Researcher: The target is the acyl carrier protein from Streptomyces lavendulae: MTTEDFGEDIESIRRWVADKLIEIISELLRRDVRDVNPKTGLECELELDSIHRVELSTRISRICGISAEVEEMDDAETFGQLTEIIAQAVSTASKKRDGIRNA

The starting antibody Fv, numbered sequentially along each chain, is: VH: EVQLQQSGPELVKPGASVKMSCKASGYLFTFFYMHWVKQKPGQGLEWIGYIKPISGSIKYNEKFKGKATLTSDKSSSTAYMELSSLTSEDSAVYYCARGKLMNYWGQGTLVTVSA VL: DIVMTQSPATLSVTPGDRVSLSCRASQSVRHELHWYRQKSHESPRLLIKYAAVLMSGIPSRFSGSGSGSDFTLSINSVEPEDVGVYYCQNSLNNTYTFGSGTKLEIK

A model of the two together, with the target as the first chain:
């Protein structure tokens, strides 16, 4: 579970998710992937295989406090697409924790 | 929740064309593959092809090149498949399925080609 | 093109049996092998992705194993609701091929 409250701004969530993804991908590939941008291909450029993708999904979901089985992650082809899917899931989970029930 | 609503059954004559639709809701339509799959009565599944709505990229099973044409309309979150030059071999249920791994499926569109 | 061969074509079992369904690819598909079940008059449902990853909501009695060209779907104690046709499918290089299917029946 993430310990961070992302507040108001989906863009802040995207930046944080992107940083965590780069960290995890660098660990999985055992190399520096710091020159990653939203158009970077996950399989064709970063060479992530299916096993990498499963492990990446497991680890980012745990860190962000979202479902470990966010099935939409499988459809991401680029780094930007993956970041967006996760950021939206984080935003949804944050609103559910903070919103209607606390009013 | 993800929903894929396919157009109704079609009764068509040999040599004609048919265009069917798959309207998506409950997710960001442009992010996900949309596949089409054929199933003849009492038979297995055949992959026809996919479209990626964000890029418009399309890939066909070679068996269906020239038979099927895939398109999408982002503004209505709808994918389309057109089948041309219909024969009795085209009589089948046709499914749309969302996602690289086809994790959500429409209810199917029955196409019957009859003289 | 990759051919996916499933065996047996039909499997008749008693509830509680452990069953194994085989899927063989004509060439290696690495881990790009997925399992679907189609119940009568329904759309297919994805059960297992990447050979062994169980989808959310699928009972733990289901499991998958294998890599390369030989894959198995196992049900460790079949229940009546497991009746249907099971398809394997490869997705290597964004090319999709379904196996011929195994029909699972209850005696």
């Amino acid at each position: 579970m993430t310990t961070e409250d992302f507040g108001e701004d989906i863009e802040s969530i995207r930046r944080w998710v992107a940083d965590k993804l780069i960290e995890i991908i660098s660990e999985l590939l055992r190399r520096d992937v710091r020159d990653v941008n939203p158009k970077t291909g996950l399989e064709c450029e970063l060479e992530l295989d299916s096993i990498h993708r499963v492990e990446l999904s497991t680890r980012i979901s745990r860190i962000c406090g979202i479902s470990a089985e966010v099935e939409e992650m499988d459809d991401a082809e680029t780094f930007g697409q993956l970041t967006e899917i996760i950021a939206q899931a984080v935003s949804t989970a944050s609103k559910k924790r903070d919103g209607i029930r606390n009013a | 929740e993800v929903q894929l609503q396919q157009s109704g059954p079609e009764l068509v004559k040999p040599g004609a064309s048919v265009k069917m639709s798959c309207k998506a809701s409950g997710y960001l339509f442009t992010f996900f593959y949309m596949h089409w799959v054929k199933q003849k009565p009492g038979q297995g599944l055949e992959w026809i092809g996919y479209i990626k709505p964000i890029s418009g990229s399309i890939k066909y099973n070679e068996k269906f090149k020239g038979k099927a044409t895939l398109t999408s309309d982002k503004s209505s979150s709808t994918a389309y498949m057109e089948l041309s030059s219909l024969t009795s071999e085209d009589s089948a249920v046709y499914y749309c399925a969302r996602g690289k791994l086809m994790n959500y499926w429409g209810q199917g569109t029955l196409v019957t080609v009859s003289a | 093109d990759i051919v996916m061969t499933q065996s047996p074509a039909t499997l008749s079992v008693t509830p509680g049996d452990r069953v194994s369904l085989s899927c063989r690819a004509s060439q290696s598909v690495r881990h790009e092998l997925h399992w679907y079940r189609q119940k009568s008059h329904e759309s297919p449902r994805l059960l297992i992705k990447y050979a062994a990853v169980l989808m959310s909501g699928i009972p733990s009695r289901f499991s998958g194993s294998g890599s390369g060209s030989d894959f198995t779907l196992s049900i460790n104690s079949v229940e009546p609701e497991d009746v249907g046709v099971y398809y394997c499918q490869n997705s290597l290089n964004n090319t999709y091929t379904f196996g011929s299917g195994t029909k699972l029946e209850i005696k």

Modeller: All structures and binding changes here are computed, and none is confirmed by measurement.

Researcher: What is the verdict on light Lys49 to Arg, in the framework: tighter, looser or the same?

Modeller: Tighter, by prediction, so it becomes the incumbent, the design that further swaps build on. Lysine forms a salt bridge with target Asp74, while arginine bridges both Asp74 and Glu71. Its broad charged tip plausibly suits this acidic pair. Heavy Tyr33 and Lys52 also gain hydrogen bonds to target Asp75, though a few other heavy-chain contacts go.

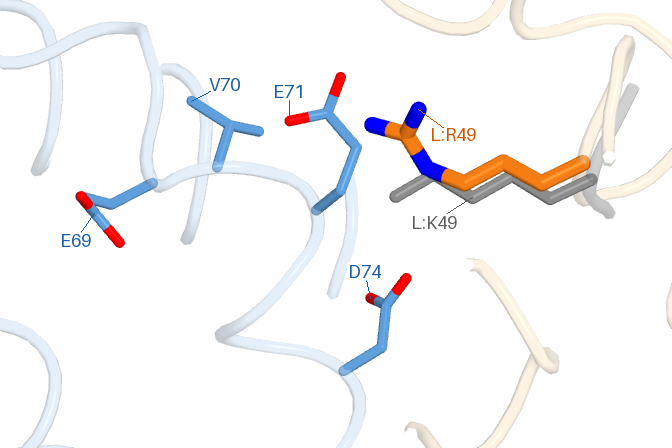
Light Lys49 to Arg, with the old side chain gray, the new one orange, and target Glu69, Val70, Glu71 and Asp74 blue. Throughout, dashed lines are the polar contacts of just the one model drawn; the description keeps to bonds found in a majority of the models.

Researcher: Does heavy Tyr33 to Phe, in CDR-H1, hold the target more tightly?

Modeller: Seemingly not; its predicted grip loosens greatly. Tyrosine hydrogen-bonds to target Glu77 and, through its own backbone, to Asp75. The variant cannot be placed reliably on the target. Since phenylalanine lacks only the hydroxyl, I infer that the bond to Glu77 matters.

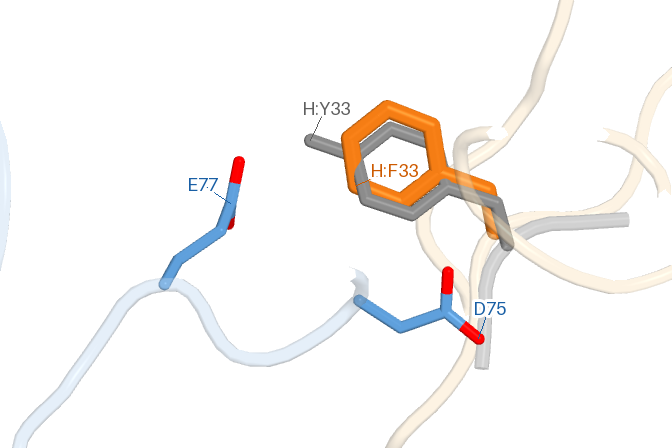
Heavy Tyr33 to Phe, beside target Asp75 and Glu77.

Researcher: Is heavy Arg98 to Tyr, in CDR-H3, likely to gain or lose affinity?

Modeller: It is predicted to lose a great deal. Arginine lies against Glu72, in a target loop, and forms a salt bridge with it. No dependable binding mode emerges with tyrosine, probably because a neutral ring cannot replace that charge pairing.

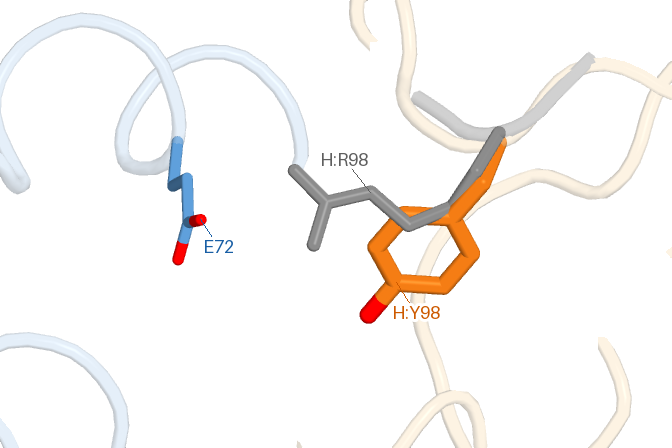
Heavy Arg98 to Tyr, laid onto the earlier design's pose near target Glu72.

Researcher: Better, worse or tie for heavy Asn103 to Ala in CDR-H3 with light Tyr50 to Leu in CDR-L2?

Modeller: Far worse, as modelled. Heavy Asn103 only grazes target Glu71, whereas light Tyr50 rests against target Ser50, Val54 and Asp74. Losing that broad ring may be the larger cost, but the variant's placement is uncertain and this step does not separate the swaps.

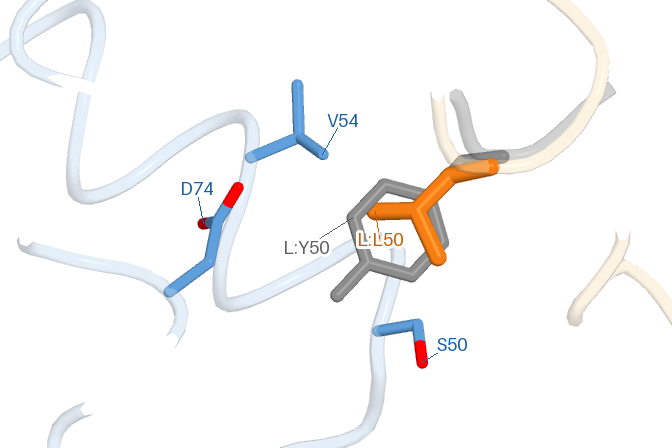
Light Tyr50 to Leu, with target Ser50, Val54 and Asp74.

Researcher: Say heavy Phe32 to Tyr goes into CDR-H1. Gain, loss or no real change?

Modeller: A predicted loss. Phenylalanine touches target Glu72, Asp75 and Ile85. Tyrosine adds a hydrogen bond to Glu72 but gives up Ile85, and heavy Lys52 loses its bond to the target Asp75 backbone. Despite some new contacts elsewhere, the hydroxyl seems to disturb a snug, partly nonpolar fit.

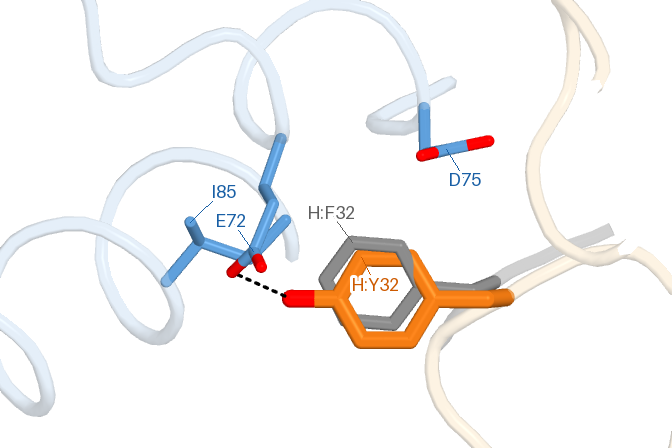
Heavy Phe32 to Tyr, among target Glu72, Asp75 and Ile85.

Researcher: Do heavy Leu28 to Asn and heavy Phe31 to Asp, both in CDR-H1, enhance binding?

Modeller: No, they reduce predicted binding. The leucine leans on target Gln88 and the phenylalanine on Glu84, along one helix, and neither replacement keeps a lasting contact. Two hydrogen bonds to target Asp75 also vanish. Small polar groups probably cover this helix poorly, and Glu84 may repel the aspartate, though neither swap can be blamed alone.

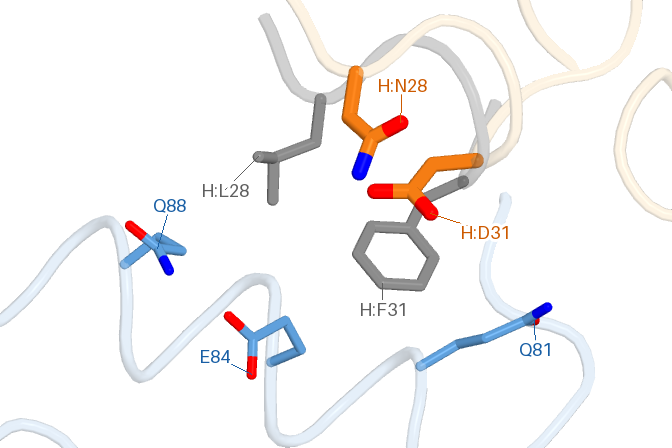
Heavy Leu28 to Asn and Phe31 to Asp, facing target Gln81, Glu84 and Gln88.

Researcher: Tighter, looser or the same with light Arg49 to Tyr?

Modeller: Much looser, in the prediction. Tyrosine cannot reproduce arginine's salt bridges to target Glu71 and Asp74, and the variant finds no convincing position. That suggests this framework site needs a positive charge.

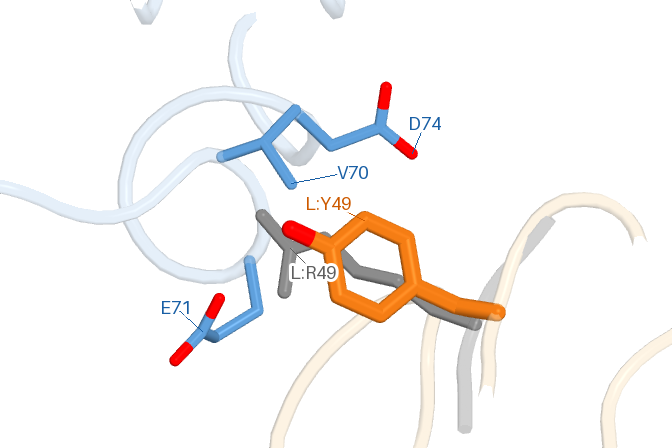
Light Arg49 to Tyr, near target Val70, Glu71 and Asp74.

Researcher: Does heavy Phe31 to Tyr give a firmer hold?

Modeller: Seemingly yes; the modelled grip tightens, and this becomes the incumbent. Phenylalanine touches only target Glu84, while tyrosine spreads across Gln81, Glu84 and Ile85. A ring with a polar tip appears to suit this mixed polar and nonpolar helix face.

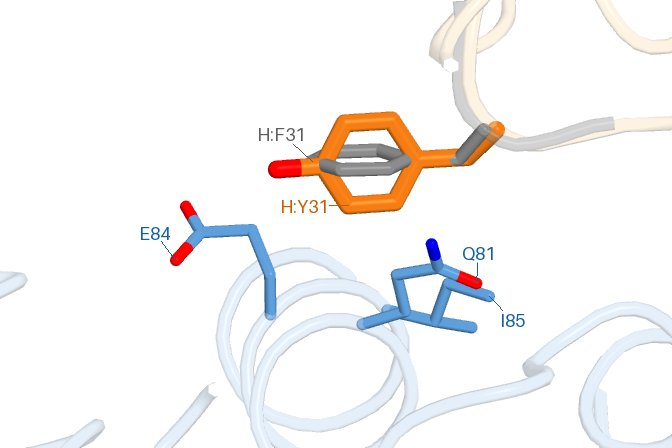
Heavy Phe31 to Tyr, against target Gln81, Glu84 and Ile85.

Researcher: Would the reversal, light Arg49 to Lys, gain or lose affinity?

Modeller: Likely neither; predicted affinity holds, and the incumbent keeps arginine. In this background arginine bridges only target Glu71, and lysine bridges Asp74 instead. Trading one salt bridge for another may explain the tie.

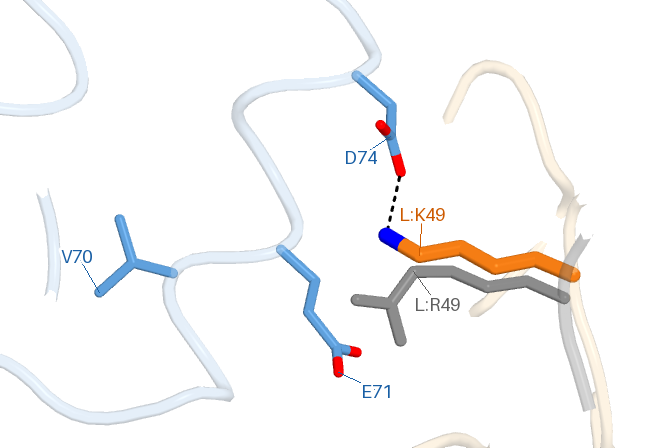
Light Arg49 to Lys, with target Val70, Glu71 and Asp74.

Researcher: How would you tag heavy Tyr31 to Phe together with heavy Ile54 to Leu, the latter in CDR-H2?

Modeller: Far worse, by prediction, with no trustworthy bound structure. Both original residues touch target Gln81, and the tyrosine also covers Glu84 and Ile85. The previous incumbent docks with phenylalanine and differs from this variant only at heavy 54, which points to the leucine. Isoleucine's branching may fit better there.

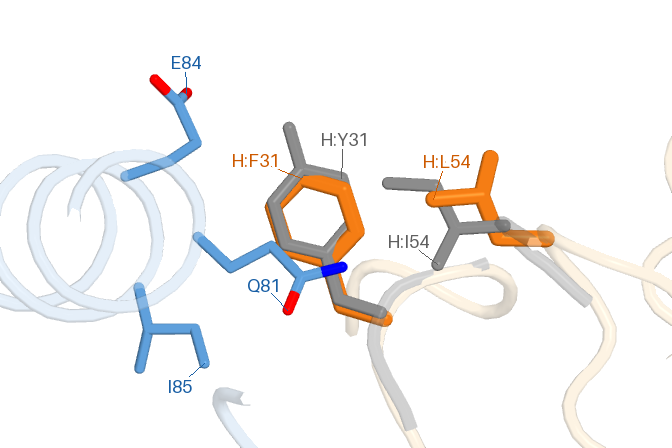
Heavy Tyr31 to Phe and Ile54 to Leu, beside target Gln81, Glu84 and Ile85.

Researcher: Suppose the swap is heavy Leu28 to Tyr. Gain, loss or no real change?

Modeller: A large computed loss. Leucine sits against target Gln88. The bigger ring may be awkward to accommodate there, but the variant's placement is too uncertain for contacts to explain the result.

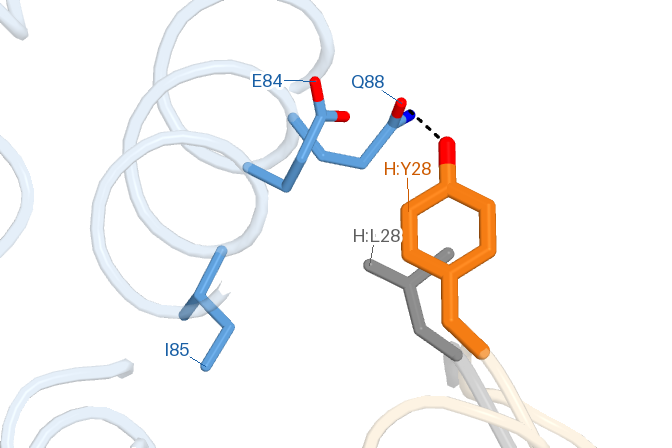
Heavy Leu28 to Tyr, near target Glu84, Ile85 and Gln88.

Researcher: Does heavy Leu28 to Tyr enhance binding when joined by heavy Tyr104 to Arg in CDR-H3?

Modeller: No, predicted binding falls below the incumbent's, though less steeply. Heavy Tyr28 now hydrogen-bonds to target Gln88, so the ring can fit. Heavy Arg104 bridges target Glu71 and seems to soften the loss. However, light Arg49 loses its own bridge to Glu71, so the added charge may just take over an existing partner.

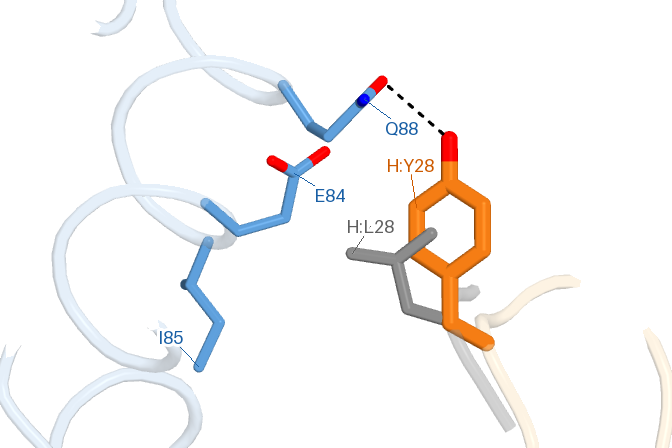
Heavy Leu28 to Tyr in the double swap, with target Glu84, Ile85 and Gln88.

Researcher: What is your verdict on heavy Tyr27 to Glu in CDR-H1 with light Ser56 to Leu in CDR-L2?

Modeller: Tighter, as computed, and both enter the incumbent. Heavy Glu27 reaches target Gln88, where tyrosine has no stable contact. Light Leu56 gives up serine's hydrogen bonds to target Glu71 and merely brushes Ser67, Glu69 and Val70. Other Glu71 contacts fade too, while heavy Gly99 bonds to target Glu72, heavy Asn103 bonds to the target Glu69 backbone, and heavy Leu28 meets target Ile85. The benefit may come from this wider resettling, and neither swap earns sole credit.

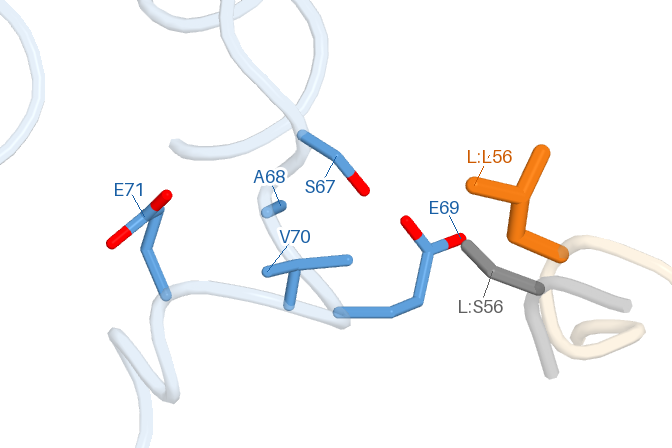
Light Ser56 to Leu, along target Ser67 through Glu71.

Researcher: Does light Met55 to Tyr, in CDR-L2, hold on more tightly?

Modeller: Seemingly not; the predicted grip loosens. Methionine lies against target Glu69, while tyrosine meets Glu71 instead. Light Arg49 regains a bridge to target Asp74, but the new hydrogen bonds from heavy Gly99 and Asn103 disappear. The rigid ring may shift a stretch of target that flexible methionine accommodates.

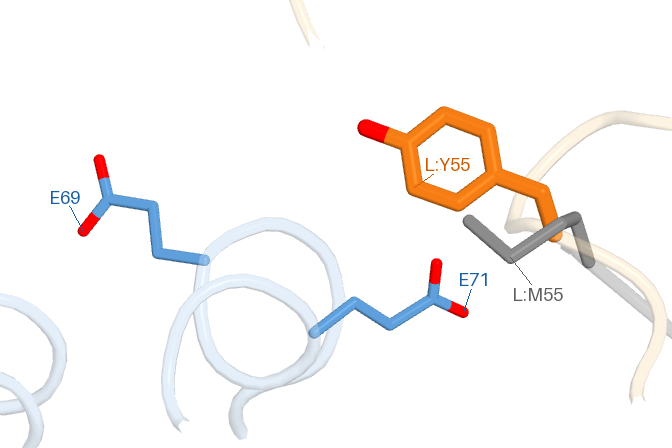
Light Met55 to Tyr, with target Glu69 and Glu71.

Researcher: Is affinity likely to rise or fall with heavy Glu27 to Tyr, heavy Asn103 to Ser and light Leu56 to Ser?

Modeller: It is expected to fall. The two restored residues make no lasting target contact. Heavy Ser103 only skims target Glu71, whereas asparagine bonds to the Glu69 backbone and touches Glu72. Heavy Gly99 and Tyr104 lose hydrogen bonds too. Undoing a favorable pair probably contributes, so the share due to heavy Ser103 is unclear.

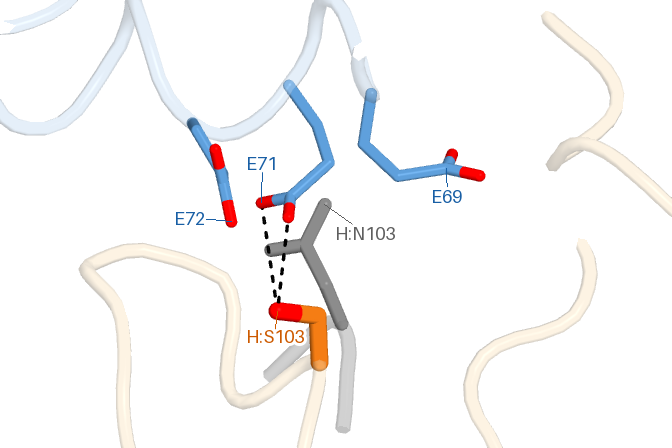
Heavy Asn103 to Ser, near target Glu69, Glu71 and Glu72.

Researcher: Better, worse or tie for heavy Tyr33 to Trp, heavy Lys52 to Gly in CDR-H2, and light Val53 to Ser in CDR-L2?

Modeller: Far worse, by prediction, with no settled docking. Heavy Tyr33 and Lys52 both hold target Asp75 and Glu77, and light Val53 touches target Val54. Glycine removes the salt bridge to Glu77, tryptophan replaces a hydroxyl with bulk, and serine offers less nonpolar surface. Any of these could contribute.

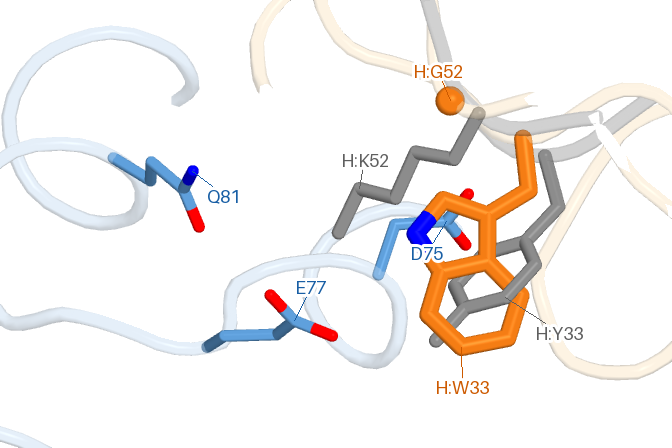
Heavy Tyr33 to Trp and Lys52 to Gly, beside target Asp75, Glu77 and Gln81.

Researcher: Say a step combines heavy Leu101 to Asn in CDR-H3, light Leu33 to Phe in CDR-L1, and light Arg49 to Lys. Gain, loss or no real change?

Modeller: A predicted gain, and all three join the incumbent. Heavy Asn101 hydrogen-bonds to target Asp74, which leucine hardly reaches. Light Lys49 bridges that same aspartate, whereas arginine in this background pairs with target Glu69. Light 33 has no regular target contact either way. Giving Asp74 two polar partners plausibly outweighs the bonds lost from heavy Gly99 and Asn103, but no single swap is isolated.

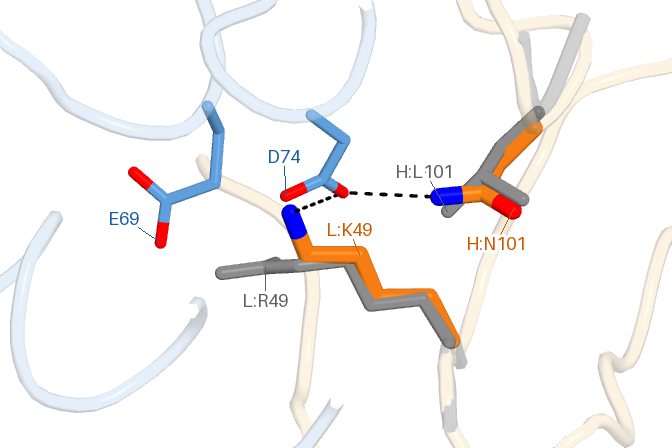
Light Arg49 to Lys and heavy Leu101 to Asn, with target Glu69 and Asp74.

Researcher: Which design is best overall?

Modeller: That incumbent, which has a confidently modelled interface and is predicted to bind far better than the start. It carries heavy Tyr27 to Glu, Phe31 to Tyr and Leu101 to Asn, plus light Leu33 to Phe and Ser56 to Leu. Light 49 is lysine again.

Its sequence is: VH: EVQLQQSGPELVKPGASVKMSCKASGELFTYFYMHWVKQKPGQGLEWIGYIKPISGSIKYNEKFKGKATLTSDKSSSTAYMELSSLTSEDSAVYYCARGKNMNYWGQGTLVTVSA VL: DIVMTQSPATLSVTPGDRVSLSCRASQSVRHEFHWYRQKSHESPRLLIKYAAVLMLGIPSRFSGSGSGSDFTLSINSVEPEDVGVYYCQNSLNNTYTFGSGTKLEIK

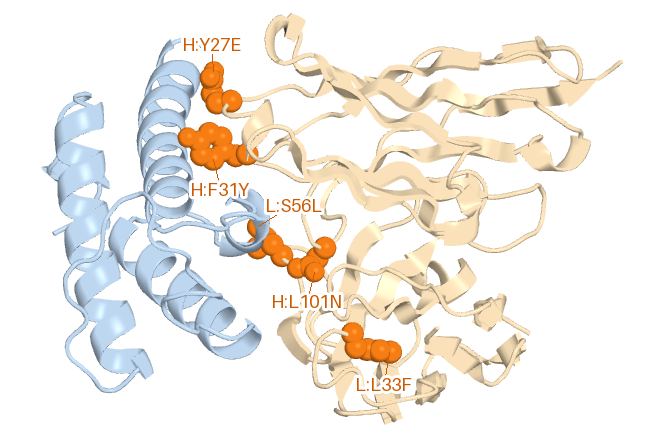
The final complex, with the target pale blue, the binder pale orange, and side chains that differ from the start as orange spheres.

Researcher: What does this target want from a binder?

Modeller: The predictions favor positive charges and hydrogen-bond donors placed against its acidic stretch. That means heavy Arg98 for target Glu72, and heavy Tyr33 and Lys52 for target Asp75 and Glu77. Light 49 takes lysine or arginine, and in the best design its lysine shares target Asp74 with heavy Asn101.

Along the target helix from Gln81 to Gln88, they favor closely fitting aliphatic and aromatic side chains: heavy Leu28, Tyr31, Phe32 and Ile54. On the light chain, they favor keeping the ring of Tyr50 over target Ser50 and Val54, and flexible Met55 beside target Glu69. Heavy Glu27 and light Leu56 are supported only as a pair.

They disfavor removing those positive charges or the heavy Tyr33 hydroxyl, making heavy 28 and 31 both small and polar, and putting tyrosine at heavy 28, heavy 32 or light 55. A new hydrogen bond or salt bridge can come with weaker predicted binding, so weigh it against the contacts it displaces.